# Reading an antibody interface on a CopG domain protein

An aspartate sits in a helix of the target, just ahead of two arginines and a short loop. The target is a ribbon-helix-helix CopG domain-containing protein from an unclassified Streptomyces, and the binder is an antibody Fv.

Target: MPAVPRGRRAQALVQLNTRVLPLLDELVAVVGDRRGMSKRDVVEHALREAYPAEYEALLARERARERAS

Starting design: VH: EVQLVESGGGLVQPGGSLRLSCAASGFTFSGYTMHWVRQAPGKGLEWVARINTKKGWTNYADSVKGRFTISADTSKNTAYLQMNSLRAEDTAVYYCARSPSKGFRRGLDYWGQGTLVTVSS VL: DIQMTQSPSSLSASVGDRVTITCRASQDIDNKLAWYQQKPGKAPKLLIYSASTLQSGVPSRFSGSGSGTDFTLTISSLQPEDFATYYCQQAYKYPLTFGQGTKVEIK

Computed backbone of the complex, before any changes:
């Protein structure tokens, strides 16, 4: 495992490991092909759309940490 | 056996137009995404465009957007590249290639032998 | 767009040598990396996709590794027919992009 990222490296990617229904796996692939997006793009867009309040709260926390560093 | 045969290349003046064809056989055309990839003389490979032959979804390289149009005719198992407003930098061998449409994106597993397009005054 | 950088640009090697070519992506592309071989006057040929999966009919002396941003193509024992130019290509998102190529020449 790499060392804990700083600033710009705080955007280092992590794996989300879980199993999903085959239809949802297919949905990610279809949307990715149709829109020319990566699997990551599809998943991240869907999460931000589904849980905007939770995302905004986490984003605000990250901005506060960056100012304090 | 899988075959991809390009045609329609030739000499054209800047600002001209040309239509390339890629005739496919030996596989289920509607199961594949067709691509055009070009190679300028002595240079590397540059991806140009793709079309999902069943769904009609397309993407283009920025260098050709607005000038080139990819299309496919599933009744003829043929993909096309309409090239308009041609420039000297479009001079290249144009290859067609395929990739499976189902699943995540994979490599271009079969290629044609290419057709030469020369754009010169 | 995702830039792909190959190293080295060219190399000279003898039959039987172990050859290693690297490819670096400008951003994380998971394992969505393909390798191609091209001989003069011929179309490219797919060798490896998904970073490490050998295409059907490709000799086992070819192997690929890596994920994220750093990828390697290895030819374990170079054969006379392996002198060619090799390209990597990301299949992660459109537009698809290729590395600039690595020419493998006879020493």
């Amino acid at each position: 495992m790499p060392a804990v990222p700083r600033g710009r490296r705080a955007q280092a990617l992590v794996q989300l490991n879980t199993r999903v229904l085959p239809l949802l796996d297919e949905l990610v692939a279809v949307v990715g092909d149709r829109r020319g997006m990566s699997k990551r793009d599809v998943v991240e867009h869907a999460l931000r759309e589904a849980y905007p309040a939770e995302y905004e709260a986490l984003l605000a926390r990250e901005r506060a940490r960056e100012r304090a560093s | 056996e899988v075959q991809l045969v390009e045609s329609g290349g030739g000499l054209v003046q800047p600002g001209g137009s040309l239509r390339l064809s890629c005739a496919a056989s030996g596989f289920t055309f509607s199961g594949y995404t067709m691509h055009w990839v070009r190679q300028a003389p002595g240079k590397g490979l540059e991806w140009v465009a793709r079309i999902n032959t069943k769904k009609g979804w397309t993407n283009y390289a920025d260098s050709v957007k607005g000038r080139f149009t990819i299309s496919a005719d599933t009744s003829k198992n043929t993909a096309y590249l309409q090239m308009n407003s041609l420039r000297a930098e479009d001079t290249a061998v144009y290859y067609c290639a395929r990739s499976p449409s189902k699943g995540f994106r994979r490599g271009l597993d079969y290629w044609g032998q290419g057709t030469l397009v020369t754009v010169s005054s | 767009d995702i830039q792909m950088t190959q190293s080295p640009s060219s190399l000279s090697a003898s039959v039987g040598d172990r050859v290693t070519i690297t490819c670096r992506a400008s951003q994380d592309i998971d394992n969505k990396l393909a390798w191609y071989q091209q001989k003069p006057g011929k179309a490219p040929k797919l060798l490896i996709y998904s970073a490490s999966t050998l295409q059907s009919g490709v000799p086992s002396r070819f192997s690929g590794s890596g994920s994220g941003t750093d990828f390697t193509l290895t030819i374990s024992s170079l054969q006379p027919e392996d002198f060619a130019t090799y390209y990597c290509q990301q299949a992660y998102k459109y537009p698809l992009t290729f590395g600039q190529g690595t020419k493998v020449e006879i020493k």

That aspartate is D33. Numbering runs sequentially along each chain; binder residues are marked heavy or light, and unmarked residues are the target's. Every structure and outcome here is a model's prediction, plausible but untested by experiment. Each variant is built on and compared with the template, the best design so far.

## CDR-L3 and the target loop

Heavy N59 grazes G36, light Y92 hydrogen-bonds to S38, and light K93 lies against M37 and S38 while pairing with D41. What do heavy N59L, light Y92F and light K93R do together?

Result: The combination is computed to be favorable and becomes the template. Heavy L59 packs on R35, and light F92 on S38 and R40. Light R93 keeps the D41 salt bridge despite nearing positive R40, and light D28 gains a backbone hydrogen bond to R40. Added packing may explain the gain.

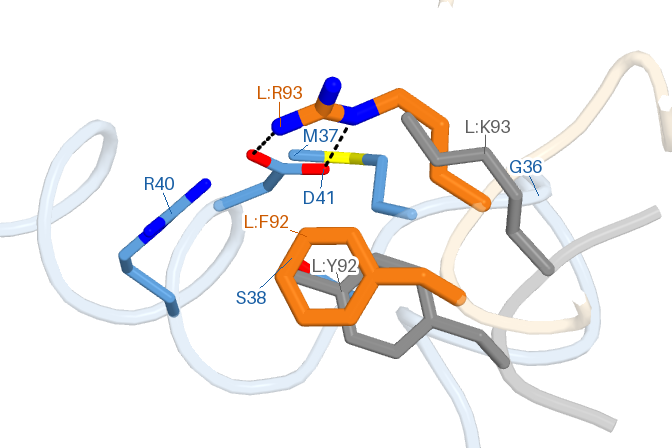
Light K93R and Y92F near S38, R40 and D41, with old side chains gray, new ones orange and target residues blue. These views use one predicted model apiece and draw its polar contacts as dashes; the description keeps to bonds found in a majority of the models.

Light F92 rests on S38 and R40, light R93 pairs with D41, and light Y94 meets G36 through packing and a backbone hydrogen bond. How do light F92Y, R93L and Y94V fare?

Result: They are computed to be strongly unfavorable, with no reliable pose. Leucine cannot pair with D41, and valine offers less surface than a ring; either could matter.

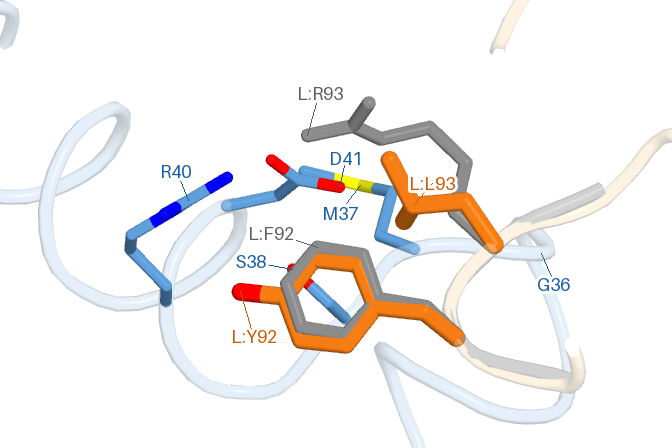
Light F92Y and R93L near S38, R40 and D41, overlaid on the template's pose.

## CDR-H2 and the light-chain loops

Heavy R50 forms a salt bridge with D33 and hydrogen-bonds to its backbone. What if heavy R50Y accompanies light F92K, at the ring touching S38 and R40?

Result: This pair is computed to be very unfavorable, and its placement is uncertain. Tyrosine lacks the charge that suits D33, while lysine would bring positive charge toward R40.

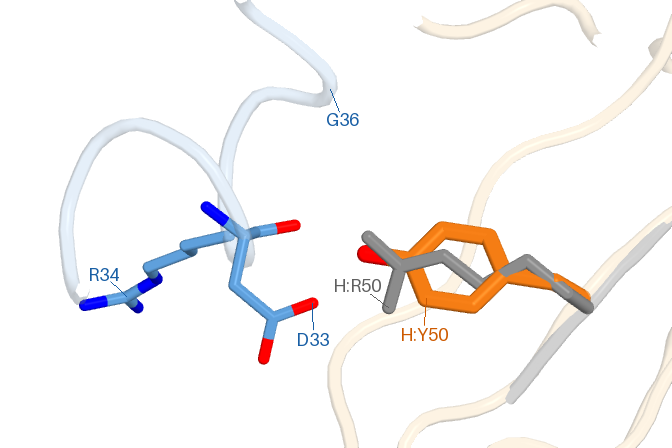
Heavy R50Y near D33, R34 and G36, overlaid on the template's pose.

Heavy W57 covers V30, D33 and R34. What follows from heavy W57D with light R93H, at the partner of D41?

Result: The change is computed to be sharply unfavorable, leaving no trustworthy structure. Aspartate would trade a broad ring for negative charge near D33, and mostly neutral histidine is probably a poor partner for D41.

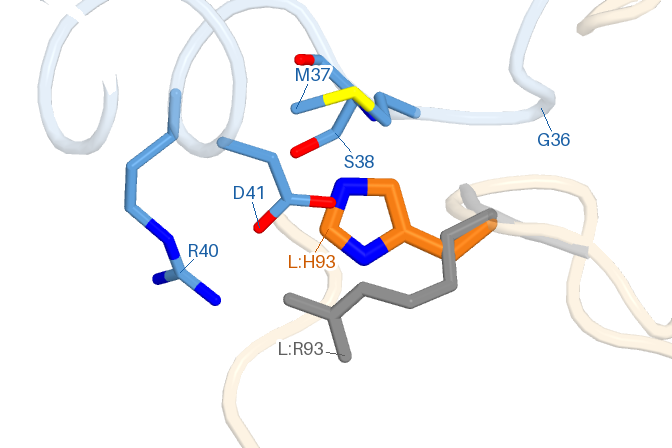
Light R93H near M37, R40 and D41, overlaid on the template's pose.

Heavy R50 and light R93 each pair with a target aspartate. What happens with heavy R50L and light R93Q?

Result: Computed to be highly unfavorable, this variant has no dependable pose. Neither neutral side chain can form a salt bridge, which is the likely cost.

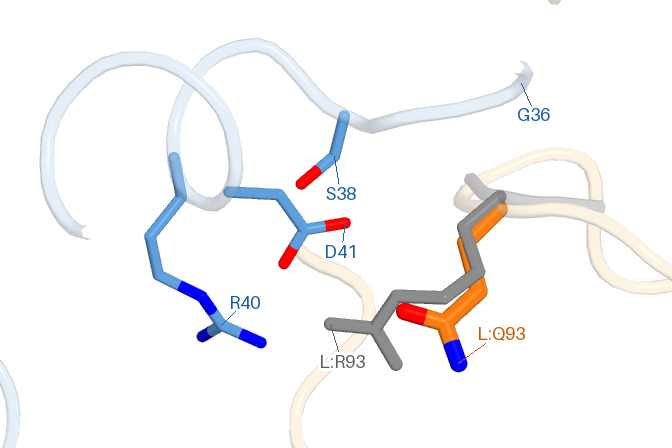
Light R93Q near S38, R40 and D41, overlaid on the template's pose.

Light D28 touches L13 and hydrogen-bonds through its backbone to R40. What about light D28H with heavy R50E, opposite D33?

Result: The effect is computed to be strongly unfavorable, and the model cannot place the binder confidently. Glutamate would probably repel D33, while histidine removes a negative charge near R40.

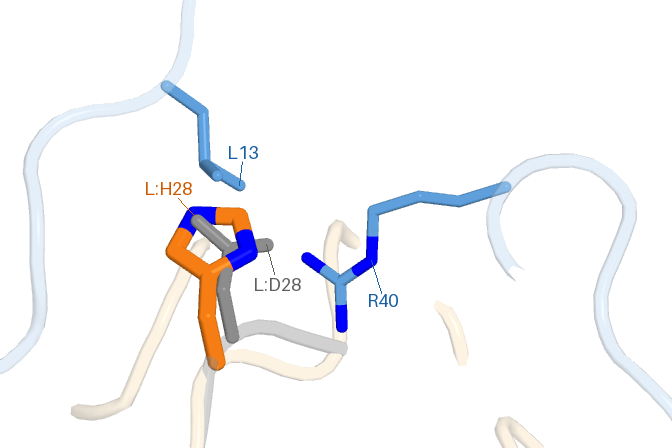
Light D28H near L13 and R40, overlaid on the template's pose.

Heavy S30 has no stable contact, heavy L59 lies on R35, and light F92 on S38 and R40. Where do heavy S30I, heavy L59N and light F92Y lead?

Result: The trio is computed to be unfavorable, with an uncertain pose. Two replacements restore starting residues, plausibly surrendering the packing gained earlier.

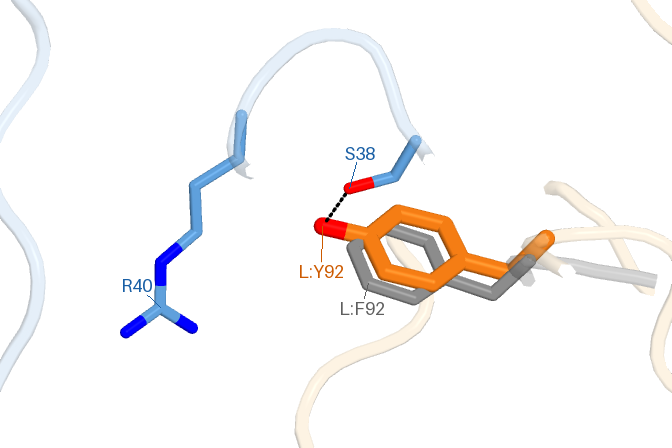
Light F92Y beside S38 and R40.

Light D28 meets L13 and R40, light R93 meets D41, and light Y94 meets G36. How does the site respond to light D28L, R93Y and Y94L?

Result: These are computed to be heavily unfavorable, and no convincing pose emerges. Removing two charges beside R40 and D41 may be responsible, as may losing the ring over G36.

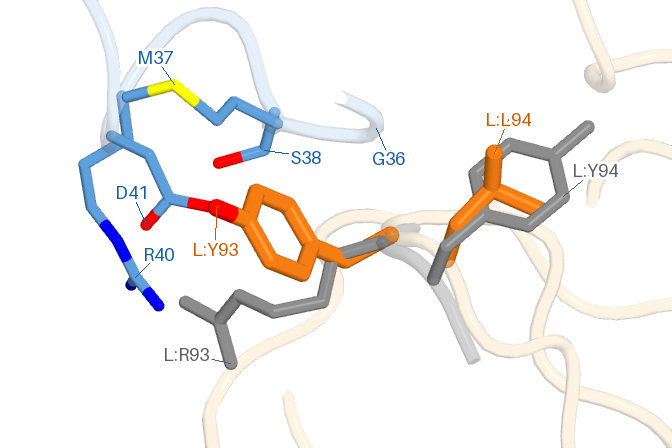
Light R93Y and Y94L near G36, R40 and D41, overlaid on the template's pose.

Suppose heavy R50N changes the partner of D33, while light D28L changes the residue beside L13 and R40. What then?

Result: The outcome is computed to be very unfavorable, again without a secure pose. Asparagine can hydrogen-bond but is short and neutral. All four replacements of heavy R50 fare badly, suggesting that its reach and charge matter, though each comes with a light-chain change.

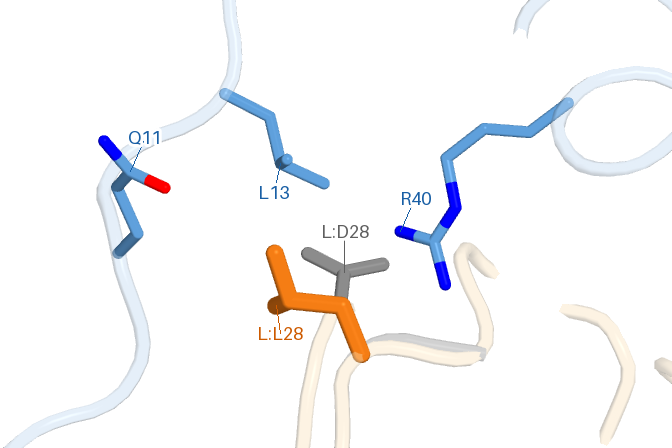
Light D28L near Q11, L13 and R40, overlaid on the template's pose.

## CDR-H3 and the end of the helix

Neither heavy K55 nor heavy F104 touches the target consistently. What comes of heavy K55F and F104N?

Result: Both carry forward into a new template, since the pair is computed to be favorable. Neither new residue makes a lasting contact, but heavy R105 gains hydrogen bonds to the backbone of G32 and M37. The benefit may be indirect, through loop shape.

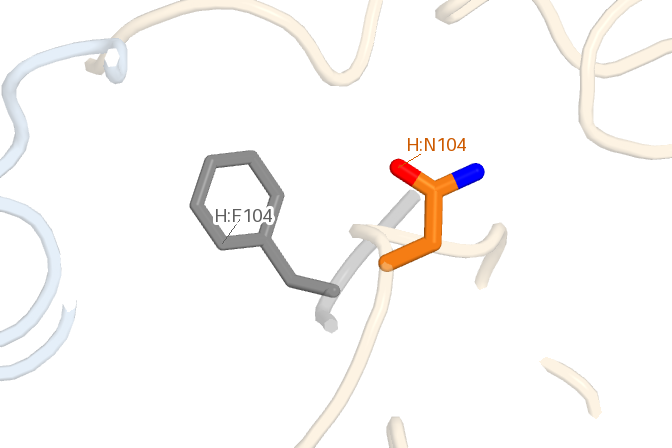
Heavy F104N, with the old binder overlaid on the new pose and no target residue close enough to draw.

Heavy R105 now reaches the backbone of G32 and M37, and light F92 still rests on S38 and R40. What do heavy R105L and light F92S bring?

Result: Together they are computed to be strongly unfavorable. Heavy L105 has no regular contact, and light S92 only brushes S38. The template's salt bridges from light D28 and D30 to R40 vanish, along with light D28's backbone hydrogen bond. The ring may help position R40 for them.

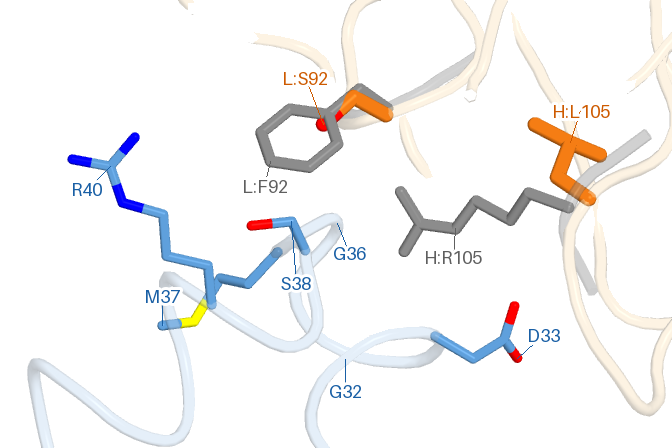
Heavy R105L and light F92S near G32, M37, S38 and R40.

Heavy G107 has no persistent contact. What if heavy G107E joins heavy R105K, at the residue bonded to G32 and M37?

Result: This variant is computed to be favorable and takes over as the template. Neither new side chain holds a contact. Instead, heavy R106 hydrogen-bonds to the backbone of G32, while heavy N104 bonds to the backbone of A29 and packs on D33. The loop seems to resettle, letting neighbors take over.

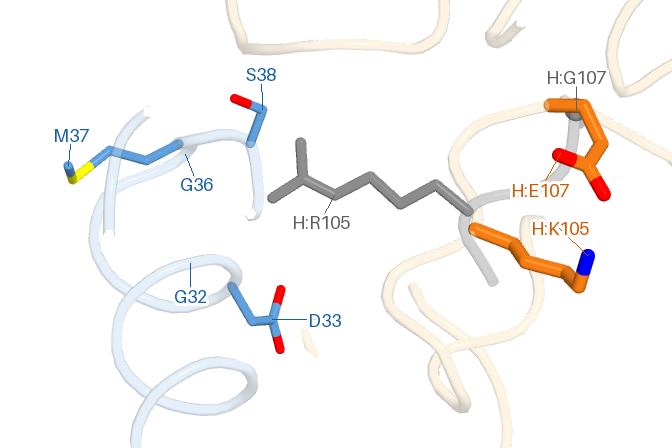
Heavy R105K and G107E near G32, D33 and M37.

## The helix face and the R40 patch

Heavy W57 spans V30, D33 and R34, and light F92 spans S38 and R40. How do two tyrosines, heavy W57Y and light F92Y, compare?

Result: The swap is computed to be unfavorable. Heavy Y57 touches only R34 and light Y92 only S38, while light D28 and D30 lose their bonds to R40. The smaller heavy-chain ring covers less helix, and the added light-chain hydroxyl may disturb R40.

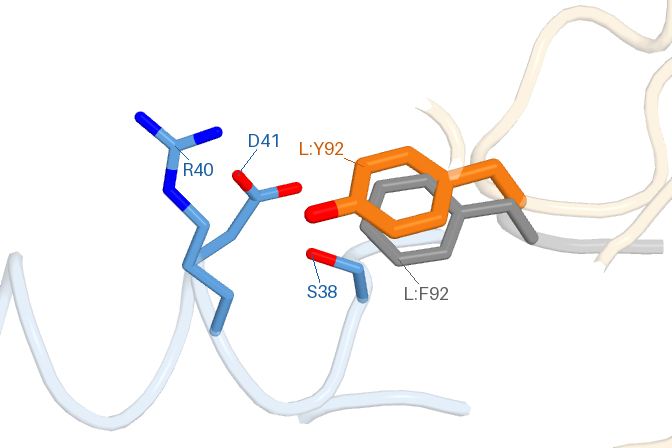
Light F92Y beside S38, R40 and D41.

Light D30 pairs with R40. What happens when light D30Y joins heavy W57K, at the ring over V30, D33 and R34?

Result: A large unfavorable change is computed, with no credible pose. Tyrosine cannot keep the salt bridge, and lysine probably covers the helix poorly while risking repulsion from R34.

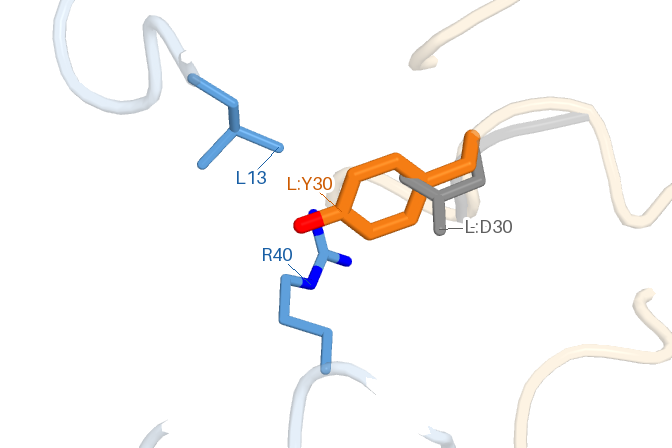
Light D30Y near L13 and R40, overlaid on the template's pose.

Heavy N52 hydrogen-bonds to D33, light D28 touches L13 and pairs with R40, and light R93 contacts M37 and D41. What of heavy N52S, light D28L and light R93K?

Result: The set is computed to be unfavorable. Heavy S52 scarcely reaches D33, while light K93 retains M37 and D41. Light L28 packs on A10, Q11 and L13 and keeps its backbone bond to R40, but loses the salt bridge. Extra packing apparently fails to repay the lost polar contacts.

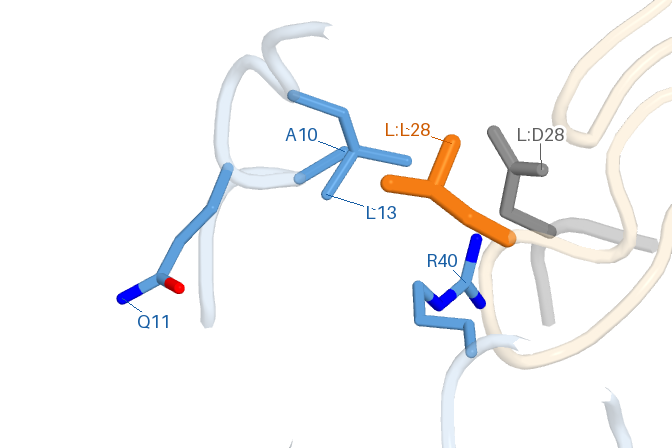
Light D28L near A10, Q11, L13 and R40.

## What the target wants

The best design carries heavy K55F, N59L, F104N, R105K and G107E, with light Y92F and K93R. It is computed to be far more favorable than the start, with a moderately confident interface.

Final design: VH: EVQLVESGGGLVQPGGSLRLSCAASGFTFSGYTMHWVRQAPGKGLEWVARINTKFGWTLYADSVKGRFTISADTSKNTAYLQMNSLRAEDTAVYYCARSPSKGNKRELDYWGQGTLVTVSS VL: DIQMTQSPSSLSASVGDRVTITCRASQDIDNKLAWYQQKPGKAPKLLIYSASTLQSGVPSRFSGSGSGTDFTLTISSLQPEDFATYYCQQAFRYPLTFGQGTKVEIK

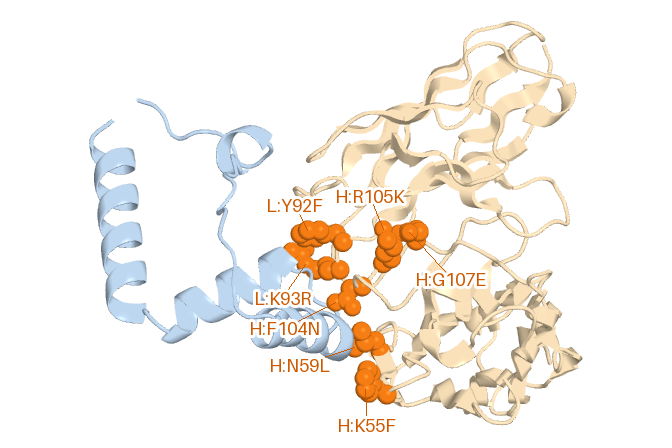
The final complex, with the target pale blue, the binder pale orange and changed side chains as orange spheres.

No replacement is tested alone, so individual roles remain inferences. Around D33, the predictions favor a long positive side chain at heavy R50, a hydrogen-bonding amide at heavy N52 and a broad ring at heavy W57, with nonpolar heavy L59 against R35. In CDR-H3, they favor hydrogen-bond donors for the target backbone: heavy N104 for A29, and heavy R106 for G32 and M37.

Around R40, they favor acidic light D28 and D30 beside the plain ring of light F92. Positive light R93 suits D41, and aromatic light Y94 lies over G36. Avoid removing these charge pairs, placing acids opposite D33, shrinking the rings, or adding a hydroxyl or positive charge at light position 92.